The target is the twitching motility protein PilT from Eubacteriales, and the sequence used here may be a single domain of it. The binder, an antibody Fv, sits along a helix and reaches onto neighbouring strands and loops.

Target sequence: MAVIGRSESSQTDGFYYIKRRLCRKNTEDFTMIKLIAGKKGTGKTKLLINAIHEAEQASNGNVVAIQIGSSLNIDIYHKVRLVNIEDYNIDNYDAMYGFIAGMLASDYDCTDIFVDGILKICGRDMEKVGAMFDKVAAVSGENTHVTFTISAEVADLTENIKKYLK

Starting Fv: VH: EVQLVQSGAEVKKPGESLKISCKGSGYDFEFRVIGWVRQMPGKGLEWMGIILPFLDTTRYSPSFQGQVTISADKSITTAYLQWSSLKASDTAMYYCARFTYDGGQYFGHWGQGTLVTVSS VL: DIVMTQTPLSSPVTLGQPASISCRSSQSLLYSNGKYALYWLQQRPGQPPRLLIYEVSNRASGVPDRFSGSGAGTDFTLKISRVEAEDVGVYYCMQLLDGTVTFGGGTKVEIK

Predicted complex (target, then binder):
Amino acid sequence: MAVIGRSESSQTDGFYYIKRRLCRKNTEDFTMIKLIAGKKGTGKTKLLINAIHEAEQASNGNVVAIQIGSSLNIDIYHKVRLVNIEDYNIDNYDAMYGFIAGMLASDYDCTDIFVDGILKICGRDMEKVGAMFDKVAAVSGENTHVTFTISAEVADLTENIKKYLK
Amino acid sequence: EVQLVQSGAEVKKPGESLKISCKGSGYDFEFRVIGWVRQMPGKGLEWMGIILPFLDTTRYSPSFQGQVTISADKSITTAYLQWSSLKASDTAMYYCARFTYDGGQYFGHWGQGTLVTVSS
Amino acid sequence: DIVMTQTPLSSPVTLGQPASISCRSSQSLLYSNGKYALYWLQQRPGQPPRLLIYEVSNRASGVPDRFSGSGAGTDFTLKISRVEAEDVGVYYCMQLLDGTVTFGGGTKVEIK
């Protein structure tokens, strides 16, 4: 059994633990990524703002909201960390993944990350969106939900994105 | 138009399990925190806990942590309060309420209550 | 836990006369948004609670203007300017600071 390997290699156990999380929760990893989808003008940002406030009430940890522009400014109080992604010049999926992974690595008390307008930030390549979601799911941990708004109809999403709508 | 409709009164014996329900309608159930409040006979109100169905995230009052389970089923817009083993001291009225930031009107919608009686 | 203390426990009132209910918190209810997380509920006999006042002084939809709230810091007041028969019931203050909730012990308003 794998128990002996865990006790003998603390540094290897850390690396092994990360790889093991990537493998052991294929069906359950989808619960840590949440999506709000719909075409522009369908009220996604209002739903997101509501979800942020409701999560703040339900959370025992830190809540972070990532925006492009100023869509969240007026309704988000300083208790929620509001990130203007333009300040960091992030405009592609690899950079966004790195940014989210860095936040997770630096703050073990982060329970919720919300991202408004992922297609506006990173572009409309649905295969790359789904691939980025998979990478985020692998590192989001058991205690961190990551929620994205996607300005697209559900019917227009690829299967590698739709699997997170369950 | 917003309605919270709770399951009917229950008469139970100590040691039995119980799951009572609160069905929400007329609003985006998934995106609103819903919570449970206990009122023991002749007593005041006690906060038990909440759930945000969208994230399946729960938060319990310290007094109720480990004593009850709060859950929700988004597909039928229903929240639940559950005991694995009832005690006589669980005899009370139980309310669900929508605990949401909506222009500052937390606790703006309440269910009709579910009376739970636990006696031998 | 934030303790909410209500006085009086009972407020018998002659019809048409004012009633005043006090609520004191064990710590400031000032939230990071600059508002106080203090709410008032009404529970009529045999009915579920109903929101009356949110954030100290704002009346909920459908609440008559004879109900008013005031206060700051740790001291808050609910007033009924002229008590009517339908105002009989128990009134609760409650706090919603930092996602925790506690209620006051309740004040019974009744007609004498």

Every structure and every effect on binding here is a computed prediction, not a measurement. Numbering runs sequentially along each chain, with no antibody scheme. Binder residues are marked VH or VL, and unmarked residues are the target's.

At the start, VH Phe31, VH Val33 and VH Leu52 lie along the helix from Leu47 to Ala55, and VH Arg59 hydrogen-bonds at its end. VH Phe54 and VH Leu55 cover the strands around Lys34, Ile36, His145 and Thr147. VL meets the loop from Tyr77 to Lys79. This design is the first incumbent, the running best on which each step is built and against which it is judged.

## Step 1

The predicted effect of VH p.Phe31Leu/p.Thr58Val on binding is detrimental. VH Phe31, in CDR-H1, rests against Ile36 and Leu47, while VH Thr58 only grazes Ala58. The variant cannot be placed reliably. Leucine may cover that hydrophobic patch less well, but the two substitutions are not separated.

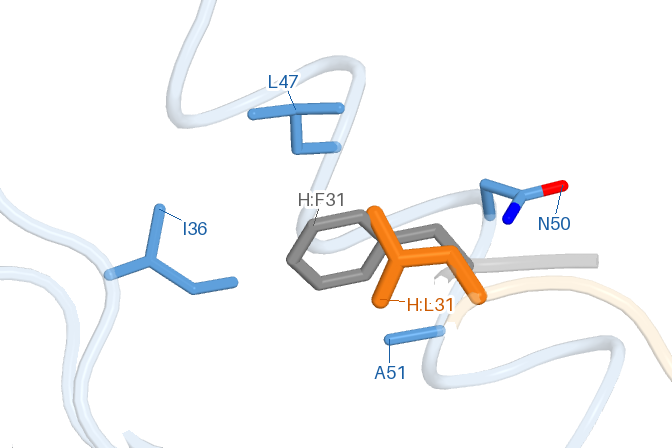
VH p.Phe31Leu beside Ile36, Leu47, Asn50 and Ala51, with the old side chain gray, the new one orange and target residues blue. In every panel, a dashed line is a polar contact in that particular model; some don't hold up in repeat predictions, and the text doesn't count them.

## Step 2

With VH p.Gln105Lys, the complex is expected to form more readily, and this variant becomes the incumbent. Neither side chain at this CDR-H3 position holds a steady target contact. Elsewhere, VH Lys74 gains a hydrogen bond to the Lys166 backbone and VL Tyr31 settles against Tyr77, so the benefit appears indirect.

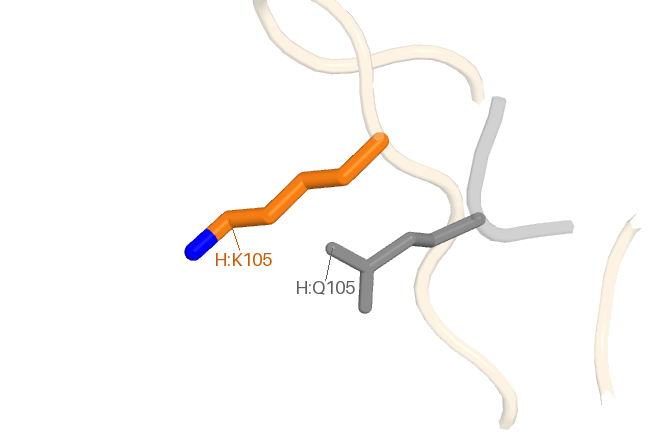
VH p.Gln105Lys, with no target residue near enough to draw.

## Step 3

VH p.Val33Tyr, placed in the incumbent, shifts predicted binding very unfavorably. The CDR-H1 valine lies against Glu54 and Gln57, with its backbone hydrogen-bonded to Glu54. No dependable pose emerges with tyrosine, whose ring is probably too large for a position so close to the helix.

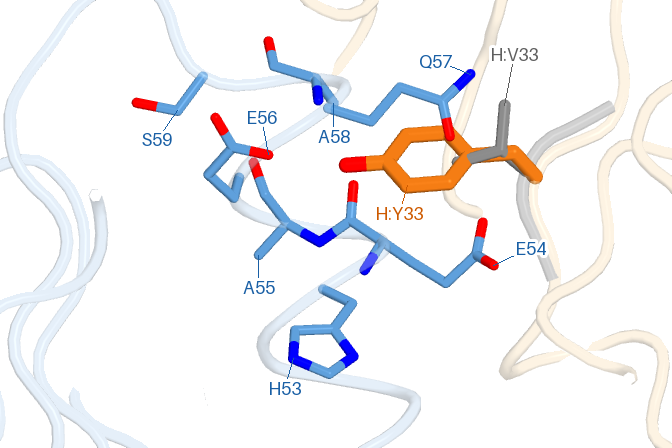
VH p.Val33Tyr, laid onto the earlier design's pose, along His53 to Ser59.

## Step 4

The computed effect of VH p.Leu52Lys/VL p.Leu96Ser is strongly detrimental. VH Leu52, in CDR-H2, covers Glu54 and Ala55, and VL Leu96 brushes Gln57. The variant's placement is uncertain. Burying a lysine charge against Ala55 could be costly, though the serine may contribute too.

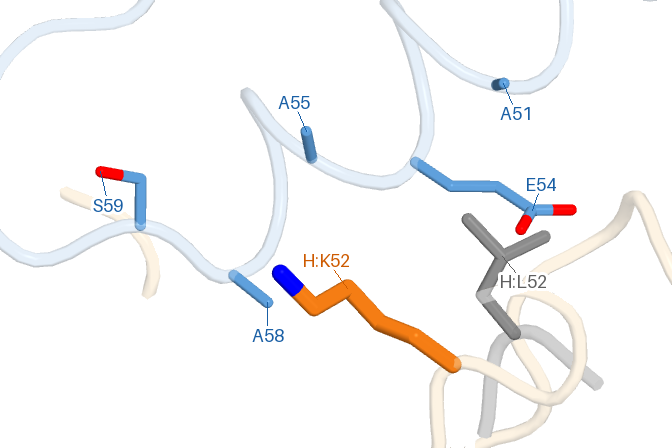
VH p.Leu52Lys near Ala51, Glu54, Ala55 and Ala58.

## Step 5

If the binder undergoes VL p.Leu96Arg, the complex is predicted to form more readily, and the substitution is carried forward. Where the CDR-L3 leucine hardly reaches Gln57, arginine lies against it and makes a hydrogen bond. A long polar donor seems a better partner for this glutamine. VH Phe54 also gains a backbone hydrogen bond to Lys34 and VH Arg59 closes on Asn60, while VL Ser32 loses its packing against His78.

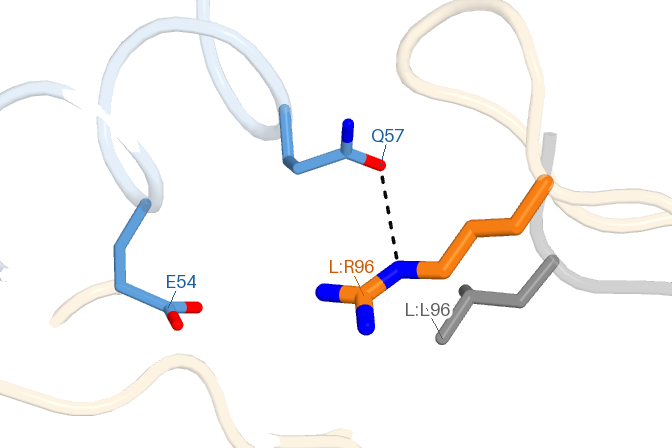
VL p.Leu96Arg with Glu54 and Gln57.

## Step 6

VH p.Leu52Phe/p.Thr100Trp shifts modelled binding favorably and gives the new incumbent. VH Phe52 keeps the leucine's contacts with Glu54 and Ala55 and extends to Ala51. In CDR-H3, the threonine only skims Glu54, and the tryptophan only skims Asn50 and Glu54. VH Phe31 gains a backbone hydrogen bond to Asn50, while VH Arg32 loses a salt bridge to Glu54 and VH Thr57 loses its packing on Ala58. A flat ring over small alanines is a plausible source of the gain, but neither substitution is tested alone.

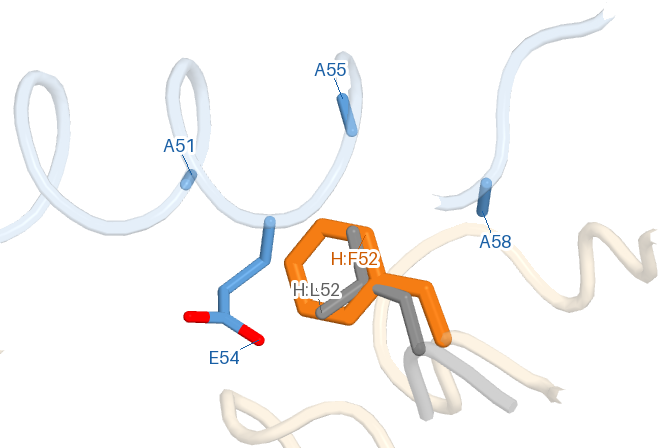
VH p.Leu52Phe with Ala51, Glu54, Ala55 and Ala58.

## Step 7

The predicted effect of VH p.Phe31Pro is severely detrimental. The phenylalanine contacts Leu47 and hydrogen-bonds to Asn50 through its backbone, whereas the variant has no trustworthy pose. Proline removes both the aromatic ring and the backbone NH, and it may also distort the loop.

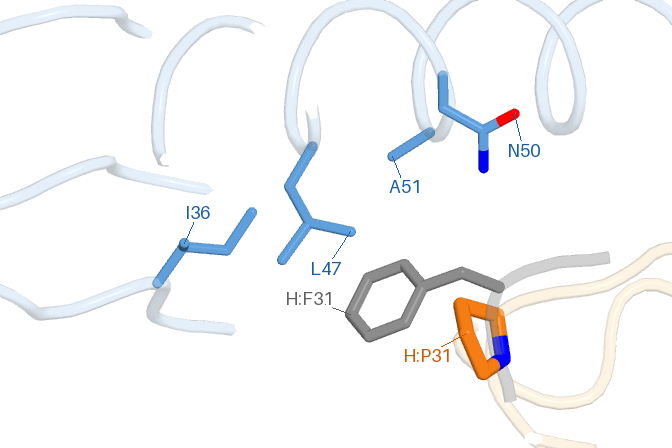
VH p.Phe31Pro near Ile36, Leu47, Asn50 and Ala51.

## Step 8

With VH p.Leu55Tyr, the complex is expected to form far less readily. The CDR-H2 leucine lies against Lys34 and His145, with a backbone hydrogen bond to His145. Tyrosine keeps the packing, reaches Phe114 and hydrogen-bonds to Thr147, but the His145 bond disappears, as does the one between VH Phe31 and Asn50. New salt bridges, VH Arg32 to Glu54 and VH Asp102 to Lys46, do not compensate. The larger ring may push the loops out of their backbone fit.

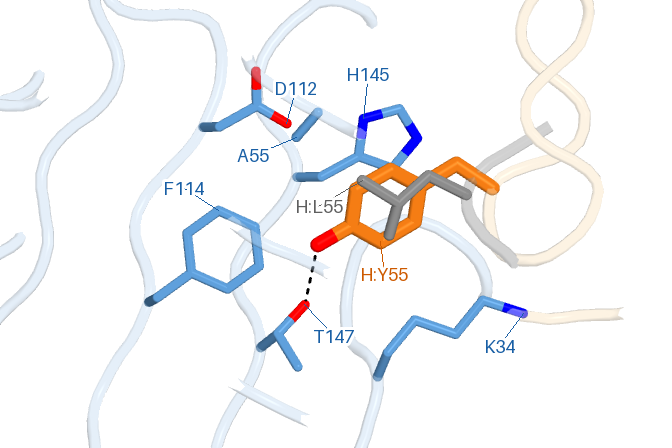
VH p.Leu55Tyr among Lys34, Phe114, His145 and Thr147.

## Step 9

VH p.Phe31Ser/VL p.Ser32Arg moves computed binding sharply for the worse. In the incumbent, VH Phe31 meets Leu47 and Asn50, while VL Ser32, in CDR-L1, touches His78 and hydrogen-bonds to its backbone. The variant's contacts cannot be assigned with confidence. Loss of the ring would fit the leucine and proline results, although the arginine may share the blame.

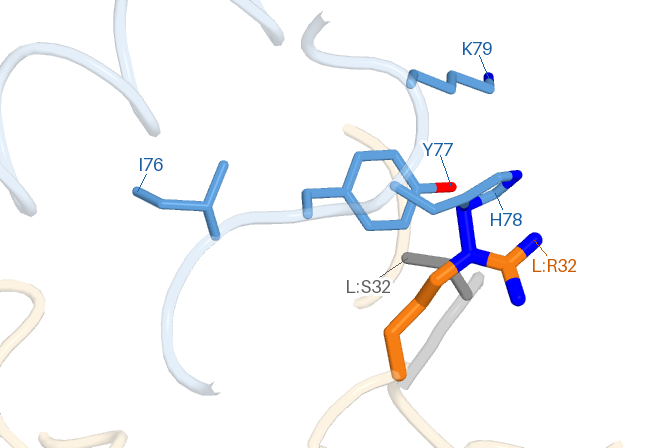
VL p.Ser32Arg beside Ile76, Tyr77, His78 and Lys79.

## Step 10

The modelled effect of VH p.Thr58Leu/VL p.Asn33Met is detrimental. VH Thr58 lightly touches Ala58 and Asn60, and VL Asn33 rests on Tyr77. Neither replacement keeps a steady contact. VH Phe54 gains Ala51, but VH Arg59 loses its hydrogen bond to Asn60. The cost could arise there or at Tyr77.

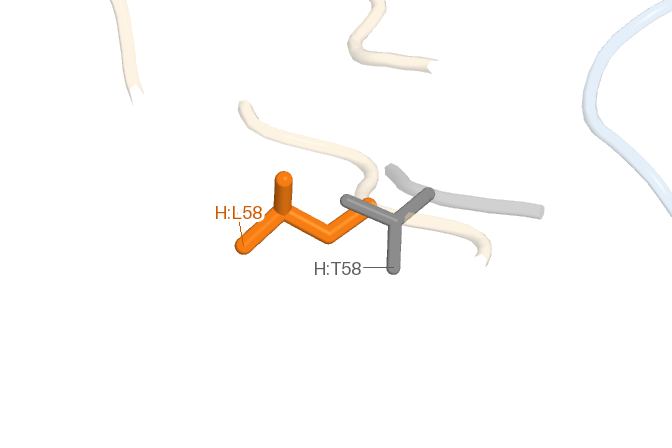
VH p.Thr58Leu, with no target residue within drawing range.

## Step 11

If the binder undergoes VH p.Phe54Tyr, the complex is predicted to form less readily. The CDR-H2 phenylalanine spans Lys34, Ile36 and Thr147. Tyrosine keeps only Lys34, to which it adds a backbone hydrogen bond. The hydroxyl probably fits poorly near the nonpolar Ile36 and displaces the ring.

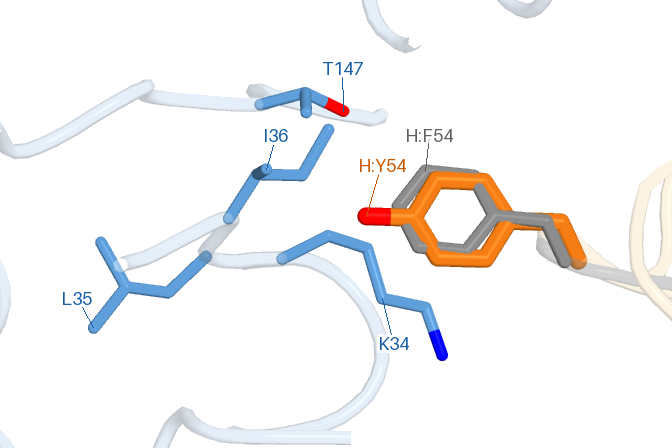
VH p.Phe54Tyr with Lys34, Leu35, Ile36 and Thr147.

## Step 12

VH p.Arg59Tyr, placed in the incumbent, shifts expected binding very unfavorably. The CDR-H2 arginine runs along Ala58, Ser59 and Asn60, hydrogen-bonding to the Ser59 backbone and to Asn60. Tyrosine makes no lasting contact, and VH Phe31 and VH Arg32 lose their bonds to Asn50. New VL hydrogen bonds to Glu56 and Gln57 do not make up the difference. The end of the helix appears to need arginine's reach and donor groups.

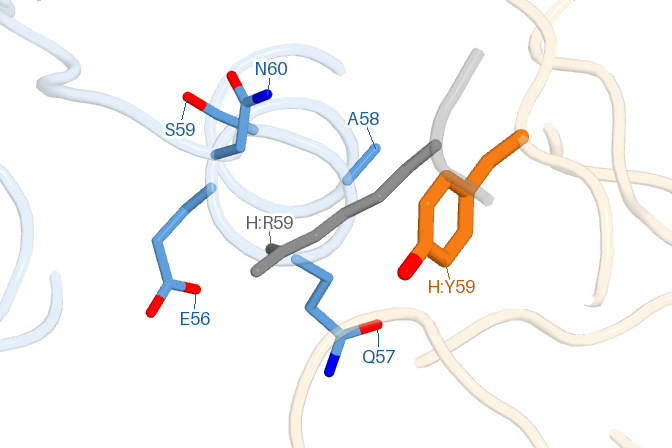
VH p.Arg59Tyr beside Glu56 to Asn60.

## Step 13

The computed effect of VH p.Arg32Tyr/VL p.Asp98Asn is detrimental. The hydrogen bond from VH Arg32 to Asn50 gives way to a glancing contact with Leu47. In CDR-L3, VL Asp98 forms a salt bridge with Lys79, whereas the neutral asparagine merely grazes Gln57. VH Val33 also loses its bond to Glu54 and VH Ile50 its packing on the helix, although VH Asp102 pairs with Lys46. Either substitution could account for the decline.

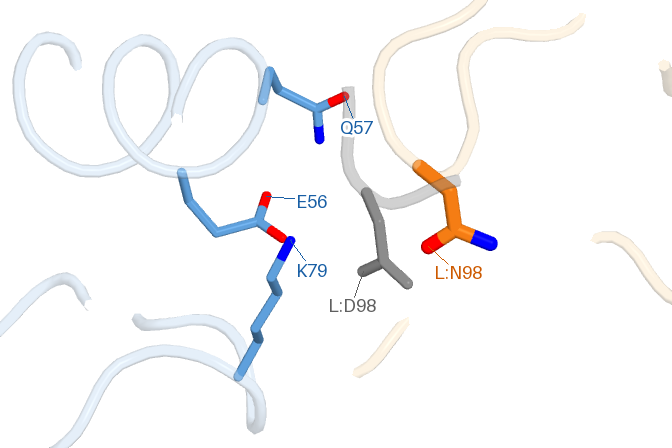
VL p.Asp98Asn with Glu56, Gln57 and Lys79.

## Step 14

With VH p.Val33Gln/VL p.Ser32Thr, the complex is expected to form much less readily. Glutamine keeps the valine's contacts with Glu54 and adds hydrogen bonds to it, while threonine, like serine, touches and hydrogen-bonds to His78. These local contacts do not explain the result. Nearby, VH Phe31 and VH Arg32 lose their bonds to Asn50 and VH Ile50 leaves Gln57, so a residue longer than valine may unsettle the fit along the helix.

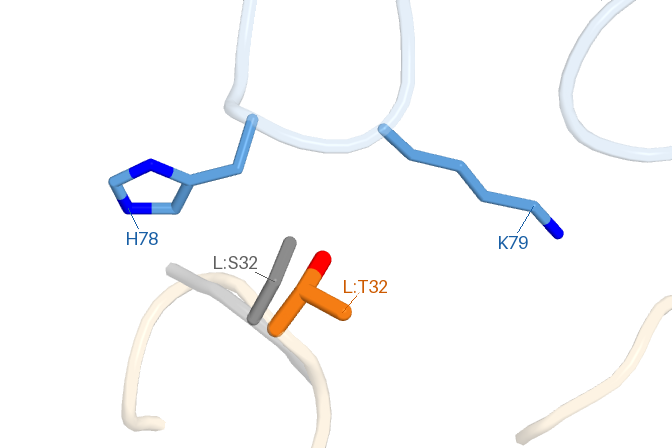
VL p.Ser32Thr near His78 and Lys79, with the old binder laid onto the new pose.

## Step 15

VH p.Phe52Tyr/p.Leu55Pro brings a large unfavorable shift in predicted binding. VH Phe52 covers Ala51, Glu54 and Ala55, and VH Leu55 meets Lys34 and His145. The variant finds no convincing placement. Tyrosine may bury a hydroxyl against the alanines, and proline may disrupt the backbone bond to His145, but their effects cannot be told apart.

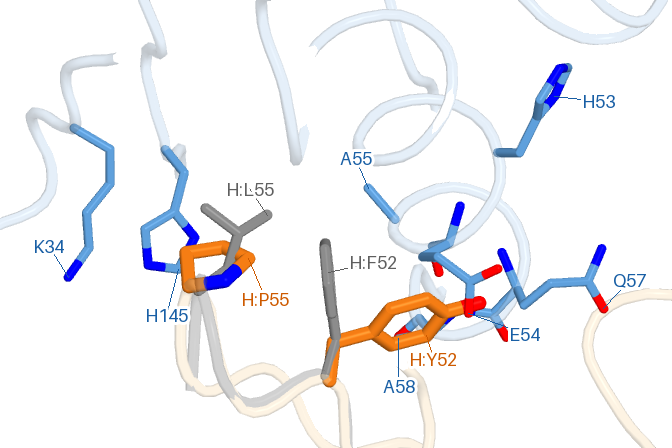
VH p.Phe52Tyr/p.Leu55Pro, laid onto the earlier design's pose, near Lys34, Glu54, Ala55 and His145.

## Step 16

The predicted effect of VL p.Ser32Gln is about neutral, and the incumbent stays. The serine touches His78 and bonds to its backbone, while glutamine has no steady contact. VH Arg32 meanwhile gains a salt bridge with Glu54. Either the His78 contact matters little or that gain offsets its loss.

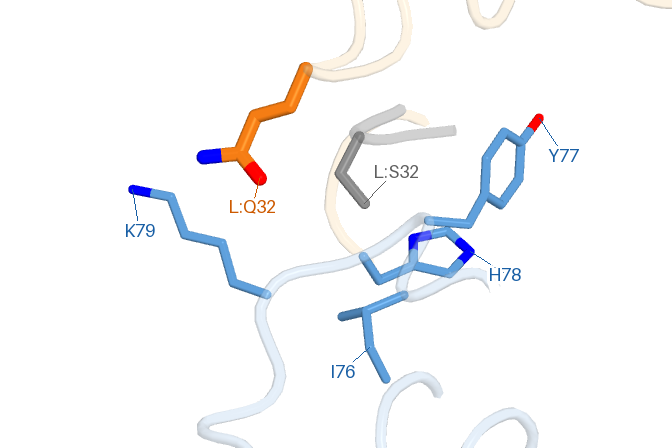
VL p.Ser32Gln beside Ile76, Tyr77, His78 and Lys79.

## Step 17

If the binder undergoes VH p.Arg32Asn/VL p.Asn33Phe, the complex is predicted to form less readily. VH Arg32 hydrogen-bonds to Asn50 and VL Asn33 lies against Tyr77, but neither replacement engages the target steadily. A new salt bridge from VL Arg96 to Glu54 does not rescue the pair. As in steps 10 and 13, the lost contacts seem useful, though their separate worth is unresolved.

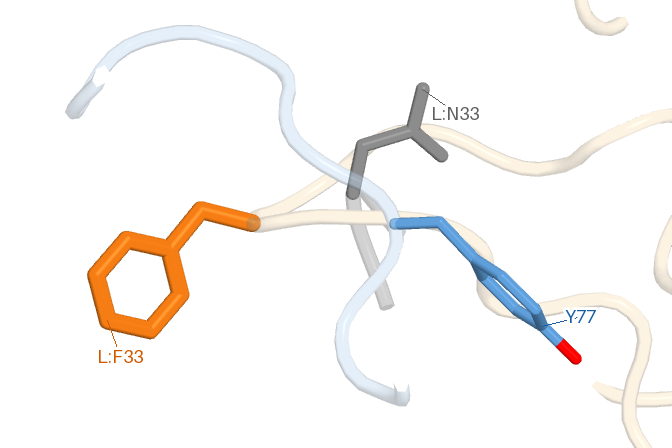
VL p.Asn33Phe with Tyr77.

## The resulting design

The best design is the incumbent from step 6, carrying VH p.Leu52Phe/p.Thr100Trp/p.Gln105Lys and VL p.Leu96Arg. Its predicted binding is far better than that of the starting Fv, and its interface is modelled with confidence.

Final Fv: VH: EVQLVQSGAEVKKPGESLKISCKGSGYDFEFRVIGWVRQMPGKGLEWMGIIFPFLDTTRYSPSFQGQVTISADKSITTAYLQWSSLKASDTAMYYCARFWYDGGKYFGHWGQGTLVTVSS VL: DIVMTQTPLSSPVTLGQPASISCRSSQSLLYSNGKYALYWLQQRPGQPPRLLIYEVSNRASGVPDRFSGSGAGTDFTLKISRVEAEDVGVYYCMQRLDGTVTFGGGTKVEIK

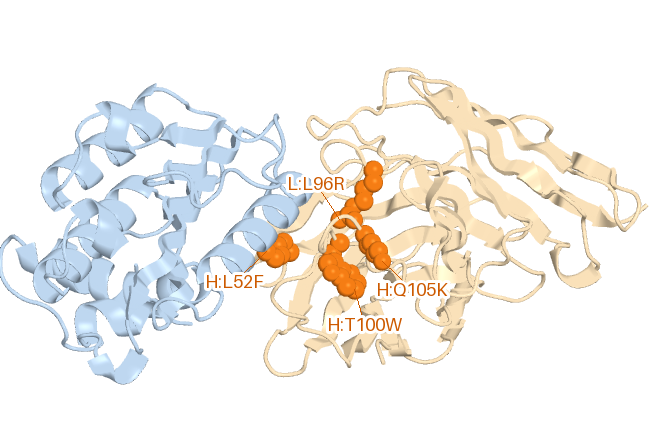
The whole final complex, with the target pale blue, the binder pale orange and the side chains that differ from the start as orange spheres.

## What this target wants

The predictions favor close-fitting nonpolar side chains over the helix and adjacent strands: VH Phe31 on Leu47, VH Phe52 over Ala51 and Ala55, VH Phe54 across Lys34, Ile36 and Thr147, and VH Leu55 against Lys34 and His145. The compact VH Val33 suits the close approach to Glu54. Backbone hydrogen bonds to Asn50, Glu54 and His145 accompany this packing.

Around that core, they favor long hydrogen-bond donors, above all VH Arg59 at Ser59 and Asn60. VL Arg96 helps when introduced, although its Gln57 contact is not a steady feature of the final model, and VH Lys105 helps without a steady contact of its own. VH Arg32 at Asn50, VL Asn33 at Tyr77 and the acidic VL Asp98 at Lys79 look worth keeping, on the evidence of paired substitutions only. VL Ser32 tolerates glutamine.

The predictions disfavor tyrosine at VH positions 33, 54, 55 and 59, and proline at VH position 31. Every variant that gives up VH Phe31 fares worse, as do the pairs that put lysine or tyrosine at VH position 52. Added hydrogen bonds and salt bridges are not expected to pay when they come at the cost of the fit of CDR-H1 and CDR-H2.